# Refining a minibinder against a bacterial thiazoline hydrolase

The binder covers a largely helical surface in the N-terminal part of its target, bacterial L-2-amino-thiazoline-4-carboxylic acid hydrolase. This surface mixes hydrophobic side chains with small polar ones and carries several lysines and arginines. The binder is a 91-residue protein with four helices. All structures and outcomes here come from computation, so every comparison is a prediction rather than a measured affinity.

Target sequence: MKLKNLLIKHSVQSVLAVSAWMARQERLNAMTEAFMNALARATIRSKRIREVDTLEALGTQWQRGFPSAKQVPITAVTADTVFAEIHTPCPLRGTGDVGACYRMMQFDREVVKKAGGQFVVLSSQATPGNNICRVAMRRQGADVSDLITAHQQ

Starting binder: QLLDPESAEEFRYEIYEMMINMMYLMYEDGGAFDLDDLEEILSVFGPFDGEEVREAYEEFRRLREEFEDDDDDEEAYEELMRRFEELLRRR

Co-folded model of the target and the binder:
């Protein structure tokens, strides 16, 4: 593996590890939120995330926040919802700590909000037995009460 | 910050290690972040002087340029990590 790819891989893994460790420390919740928001703002600027007017484009804007869209495939687009998966291994996998997952996903919520949508985690890798996260996105202002979130189960 | 002294020192160390890895990401994936973004992110953990961040990034960039991006680079990665961490410890 090229040195460049190793550096990118280890850098992403390190950011995820620190983020997850912080997210699991409830006394650090405010710091975790601030960090995830700052990461999101930086990503919005560098990846040129902007408001879009179709559900397909909304999913694509969200994917731009990841190093590889292959790890975050869009699995369906319905009349009102984009469904997607997160295949990137998460340090929270198997821990049961869906609350920490919710706090880390502040990053995704901010990116999707900038693109004109809402972001919801339907199932989390933190739940034992789950190898991926399942997520949904809808337009800002749309009703999401029918979407059962992972951290509220 | 709100931790006992031993835990606070470990947390500070983790933040510096994360800073190193964000510089790697910034250098290797030129679309990830720029220096202004890095400063904003790091300010969450306390005041960082923009000049300090810039100097650390320039040191990383110089050191990284001594290495080739070849196949089979695990040894180069470990050496780069070791040398850069050594540089940061002197600060």

Each variant is made from the running best, initially the starting binder, and compared with it. Edits always refer to the binder.

## 1. L25W/D70E

Carrying L25W/D70E, the binder is predicted to bind far worse than the running best. Binder Leu25, in helix 1, rests against target Ile8 and Ser11, while loop residue Asp70 has no steady partner. The variant cannot be placed reliably on the target. Tryptophan's double ring may be too large for this spot, though the loop edit could also contribute. Both edits are dropped.

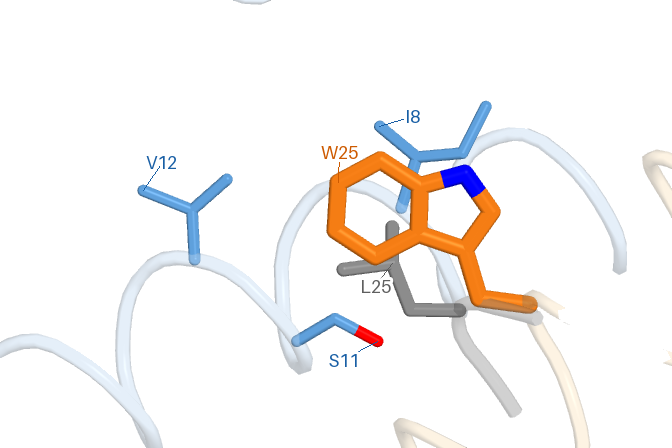
L25W beside target Ile8, Ser11 and Val12, with the old side chain gray, the new one orange and the target's residues blue. Here and below, any dashes link polar atoms that lie close in one sampled model; the text counts only contacts that most of the models share.

## 2. R64Q/D69S

In silico, R64Q/D69S should lower affinity for the target. Binder Arg64, in helix 3, lies against target Leu3 and Leu7, whereas the shorter glutamine reaches only Leu7. Loop residue Asp69 grazes target Lys2, Leu3 and Lys4, and serine loses that contact.

Less hydrophobic cover and less negative charge near the lysines may both cost something. Salt bridges appear elsewhere, to target Lys4 and Lys47, but evidently do not compensate. The running best stays.

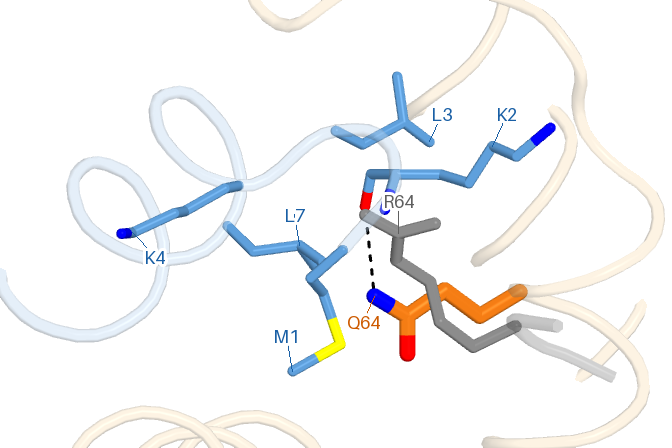
R64Q with target Met1, Lys2, Leu3, Lys4 and Leu7.

## 3. D37N/D73K

With D37N/D73K, the binder is expected to bind much less tightly. Binder Asp37, in helix 2, touches target Ala42 and forms a salt bridge with Arg45. Asparagine has a similar shape but no charge to sustain that bridge. D73K reverses a loop charge close to the target's N-terminus, including Lys2.

No dependable complex emerges. Both edits remove an acid near a basic target residue, a plausible reason for the loss, and neither is kept.

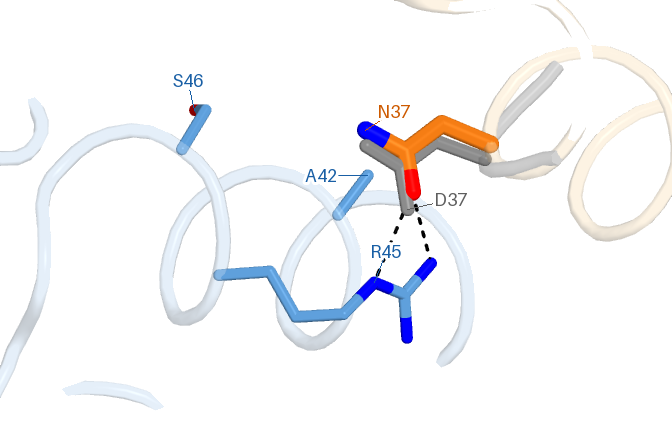
D37N with target Ala42, Arg45 and Ser46.

## 4. Q1T/V44E

Introduced into the binder, Q1T/V44E gives a predicted affinity that is severely compromised. Binder Gln1 makes no lasting contact, but Val44, in helix 2, sits against target Ala34 and Phe35. The variant's binding position is too uncertain to read contacts from. V44E is the likelier cause, since pressing a carboxylate against a nonpolar surface strips away its water without supplying a partner. The pair is discarded.

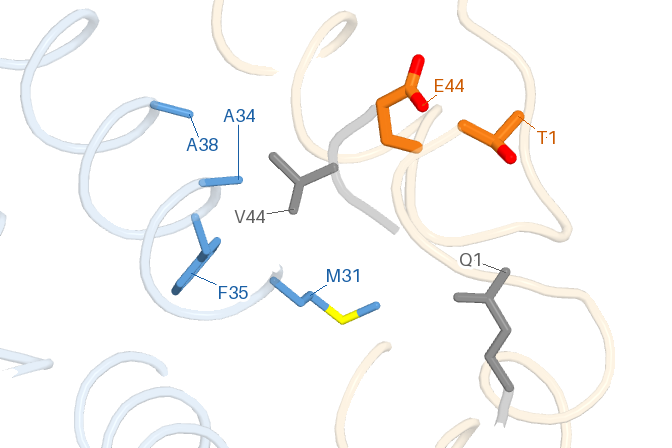
Q1T/V44E laid onto the earlier design's pose, with target Met31, Ala34, Phe35 and Ala38.

## 5. E17R/Y24F

The E17R/Y24F mutant should bind the target more avidly than the running best. Both positions lie in helix 1. Binder residue 17 only brushes target Ser14, whether it is glutamate or arginine, and Phe24 leans on target Leu7 as the tyrosine does.

The contacts therefore do not explain the gain. Losing a hydroxyl may suit the leucine neighbor, or the charge reversal may help this very acidic binder. Both edits are carried forward.

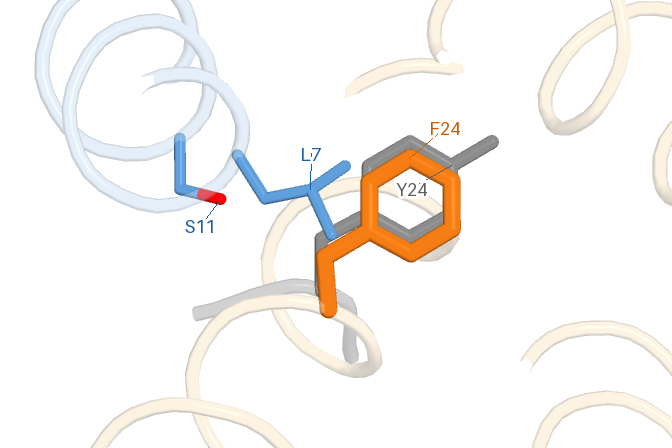
Y24F with target Leu7 and Ser11.

## 6. E14L/N21D

The E14L/N21D variant is predicted to bind more strongly than the running best. In helix 1, binder Glu14 makes only glancing contact with target Val18, while its replacement, leucine, settles against target Trp21. Binder Asp21 keeps the asparagine's contacts with target His10 and Ser11, including a backbone hydrogen bond, and adds a hydrogen bond to Ser14. Binder Glu10 also gains a hydrogen bond to target Trp21.

Leucine suits an aromatic face, and a carboxylate readily accepts a hydrogen bond from serine, so either edit could be responsible. This becomes the running best.

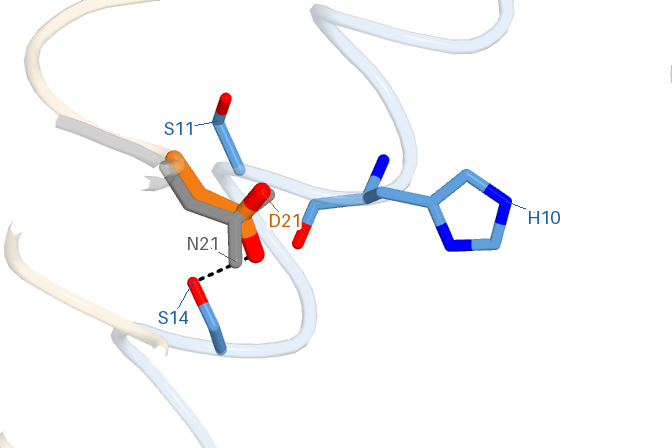
N21D with target His10, Ser11 and Ser14.

## 7. I15R/R17F

Carrying I15R/R17F, the binder is expected to bind far worse than the running best. In helix 1, Phe17 makes fuller contact with target Ser14 than arginine does, but Arg15 loses the isoleucine's light touch on target Val18. Binder Leu3, Ser7 and Glu10 all lose their contacts with target Trp21.

One reading is that a charge at position 15 unsettles the helix, and a ring against a small polar residue offers little in return. Neither edit is retained.

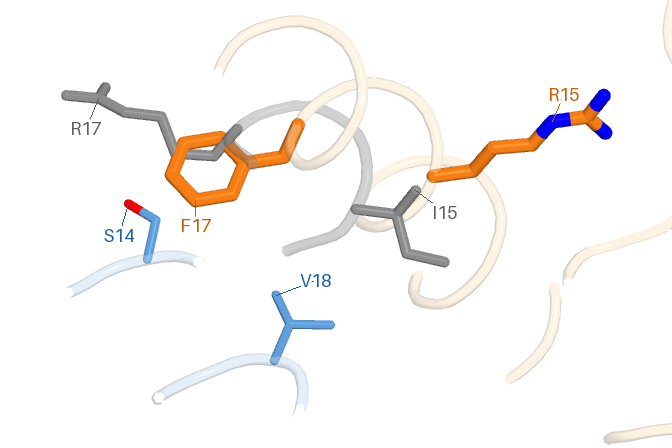
I15R/R17F with target Ser14 and Val18.

## 8. M18L/V44I

In silico, M18L/V44I should lower affinity for the target. Binder Met18, in helix 1, spans target Ser14, Val15, Val18 and Phe35, while the shorter, branched leucine keeps only Val15 and Phe35. Binder Ile44 adds target Met31 to the valine's partners, yet binder Leu3 and Ser7 slip away from target Trp21.

Methionine's flexible reach may fit better, or the extra bulk at position 44 may shift the binder. The running best is unchanged.

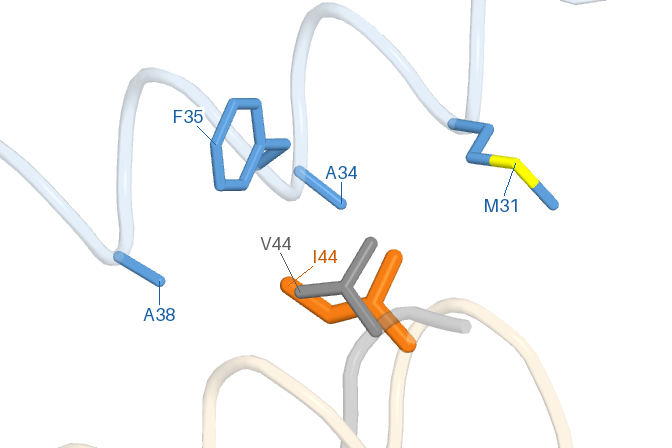
V44I with target Met31, Ala34, Phe35 and Ala38.

## 9. L2F/A76K

With L2F/A76K, the binder is expected to bind less tightly. Binder Leu2, in the N-terminal loop, has a backbone hydrogen bond to target Arg27, which vanishes with phenylalanine. Nearby binder contacts with target Trp21 go too. In helix 4, Ala76 nestles against target Leu3, which the long, charged lysine only skims.

Binder Met22 gains contact with target Val15 and Phe35, but the losses at the two edges seem to outweigh this. The edits are set aside.

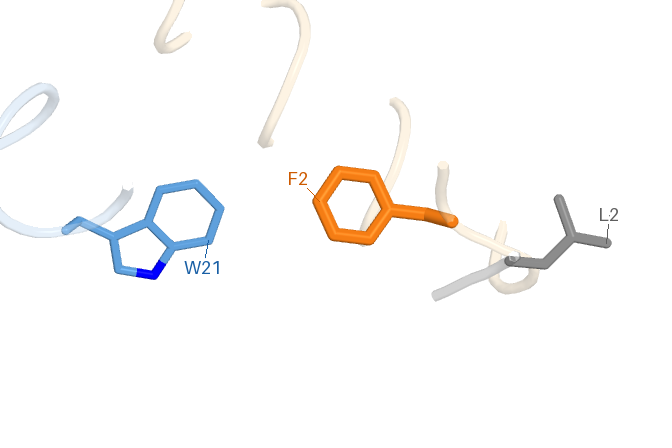
L2F with target Trp21, the old binder laid onto the new pose.

## 10. Q1H/F45P

Introduced into the binder, Q1H/F45P gives an affinity that is predicted to fall sharply. Binder Gln1 is at the fringe of target Arg27, whereas Phe45, in helix 2, fits against target Met22, Met31 and Phe35. Modelling yields no trustworthy arrangement for the variant. Proline removes the aromatic ring and lacks the backbone NH that a helix uses for hydrogen bonding, making F45P the main suspect. Both edits are dropped.

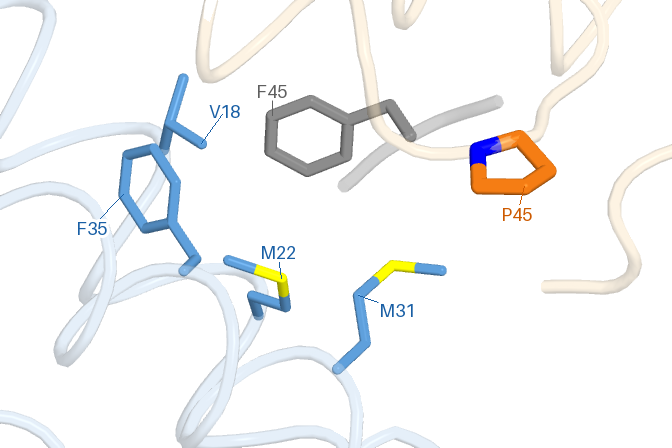
F45P laid onto the earlier design's pose, with target Val18, Met22, Met31 and Phe35.

## 11. L25F/D72A

The L25F/D72A mutant should bind the target far more avidly than the running best. Binder Phe25 keeps the leucine's contact with target Ser11 but loses Ile8. The larger change is in the loop before helix 4, where Asp72 has no steady partner. Ala72 touches target Leu3 and forms a backbone-to-backbone hydrogen bond with target Met1.

Binder Asp69 and Asp70 now form salt bridges with target Lys2, and Asp69 pairs its backbone with that of target Leu3. Removing one charge from a crowded acidic loop may let it settle onto the target's N-terminus, although the edits are not tested separately. Both join the running best.

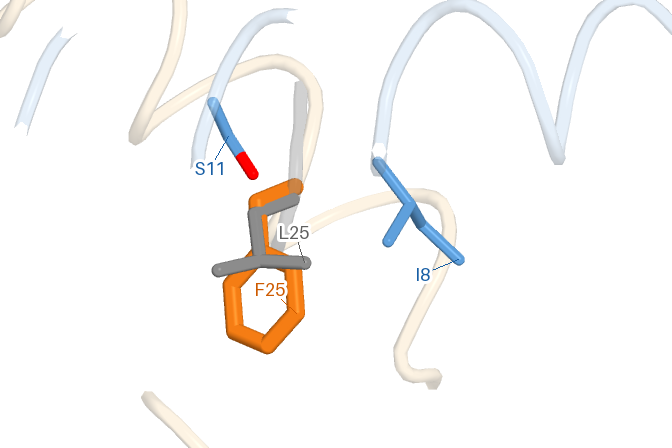
L25F with target Ile8 and Ser11.

## 12. M22V/D34T

The M22V/D34T variant is predicted to bind much less strongly than the running best. Binder Met22, in helix 1, lightly touches target Val15 and Leu39, and valine sits more firmly against Val15 alone. Binder Asp34, in the loop before helix 2, forms a salt bridge with target Arg45 that threonine cannot make.

That lost charge pair is a likely cost, and valine's weaker preference for helices may add to it. Neither edit is kept.

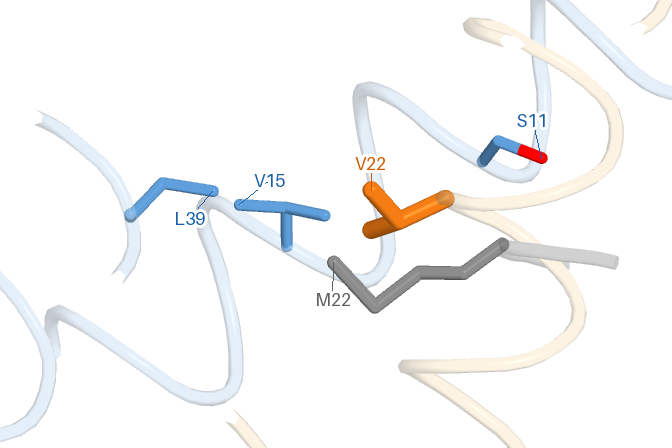
M22V with target Ser11, Val15 and Leu39.

## 13. M18A/D36E

Carrying M18A/D36E, the binder is predicted to bind far worse than the running best. Binder Ala18 loses target Val15 and Phe35 and hardly reaches Ser14 and Val18. Binder position 36, in helix 2, has no steady contact as either acid. Hydrogen bonds to target Arg27 and Trp21 also disappear.

Alanine probably leaves a hollow in the interface. Together with the M18L variant, this suggests that the site needs methionine's length. The running best stays.

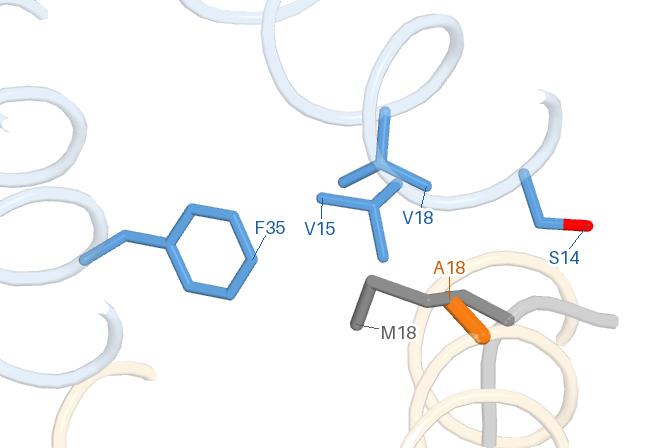
M18A with target Ser14, Val15, Val18 and Phe35.

## 14. F11L/D37E

In silico, F11L/D37E should greatly lower affinity for the target. Binder Phe11, in helix 1, contacts target Trp21, Met22 and Met31, and the smaller leucine no longer reaches Met31. Binder Glu37 preserves the aspartate's contact with target Ala42 and its salt bridge with Arg45.

The missing ring may leave the hydrophobic patch underfilled, but the longer acid could also carry a cost. The pair is discarded.

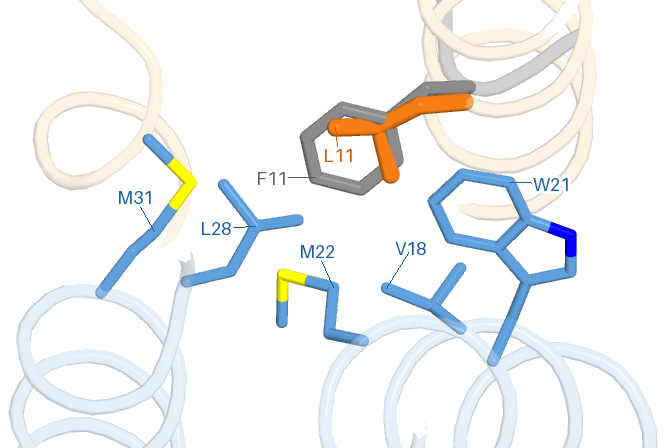
F11L with target Val18, Trp21, Met22, Leu28 and Met31.

## 15. I20F/D37E

With I20F/D37E, the binder is expected to bind much less tightly. Binder position 20, in helix 1, has no steady target contact before or after, and Glu37 again keeps the bridge to target Arg45. Elsewhere, binder Asp29 loses its salt bridge with target Lys47, and binder Phe25 and Phe67 lose target Ser11 and Leu3, respectively.

The edited residues' own contacts do not account for the drop. D37E appears in both this variant and the previous one, which casts suspicion on it without isolating it. Neither edit is carried forward.

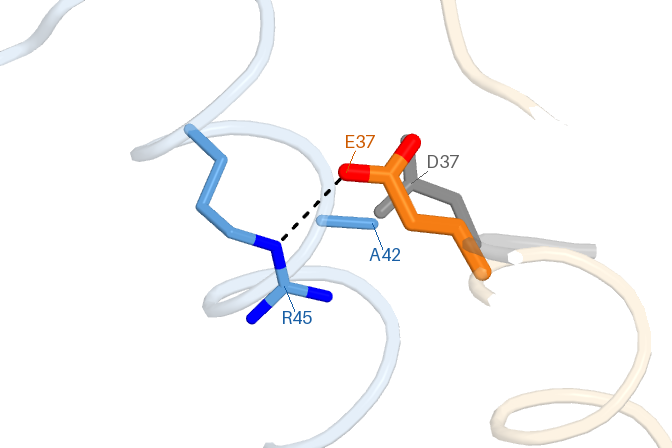
D37E with target Ala42 and Arg45.

## The resulting design

The best design overall is variant 11, which carries E14L/E17R/N21D/Y24F/L25F/D72A. It is predicted to bind far better than the starting binder, with a confidently modelled interface.

Final binder: QLLDPESAEEFRYLIYRMMIDMMFFMYEDGGAFDLDDLEEILSVFGPFDGEEVREAYEEFRRLREEFEDDDADEEAYEELMRRFEELLRRR

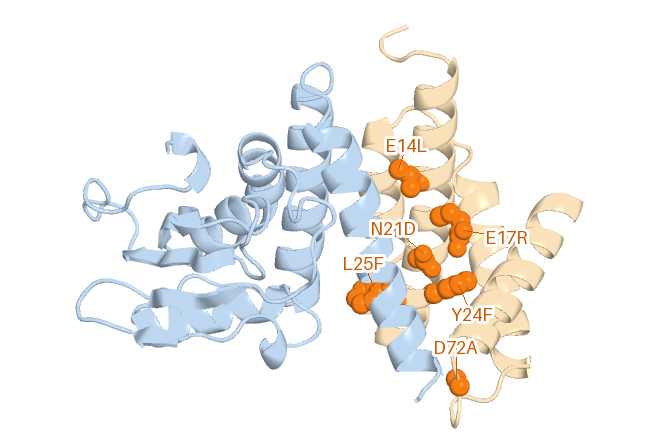
The final complex, with the target pale blue, the binder pale orange and the side chains that differ from the start as orange spheres.

## What this target wants from a binder

Because the edits come in pairs, preferences at single positions are inferences. The predictions favor a well-filled hydrophobic center. Binder Phe11 and Phe45 supply rings against target Met22 and Met31, while flexible Met18 and the compact Ile41 and Val44 surround target Phe35. Nonpolar binder Leu14 and Phe24 cover target Trp21 and Leu7, and Phe25 is accommodated beside target Ser11.

Around this center, the predictions favor well-placed acids: binder Asp21 at target Ser14, Asp34 and Asp37 at target Arg45, and Asp69 and Asp70 at target Lys2. A small, uncharged residue at binder position 72 accompanies backbone pairing with the target's N-terminus.

They argue against shrinking binder residues 11 or 18, putting a charge at 15 or 44, and placing proline at 45 or tryptophan at 25. Replacing the aspartates that face target Arg45 also looks risky, even with glutamate at position 37, where the salt bridge survives.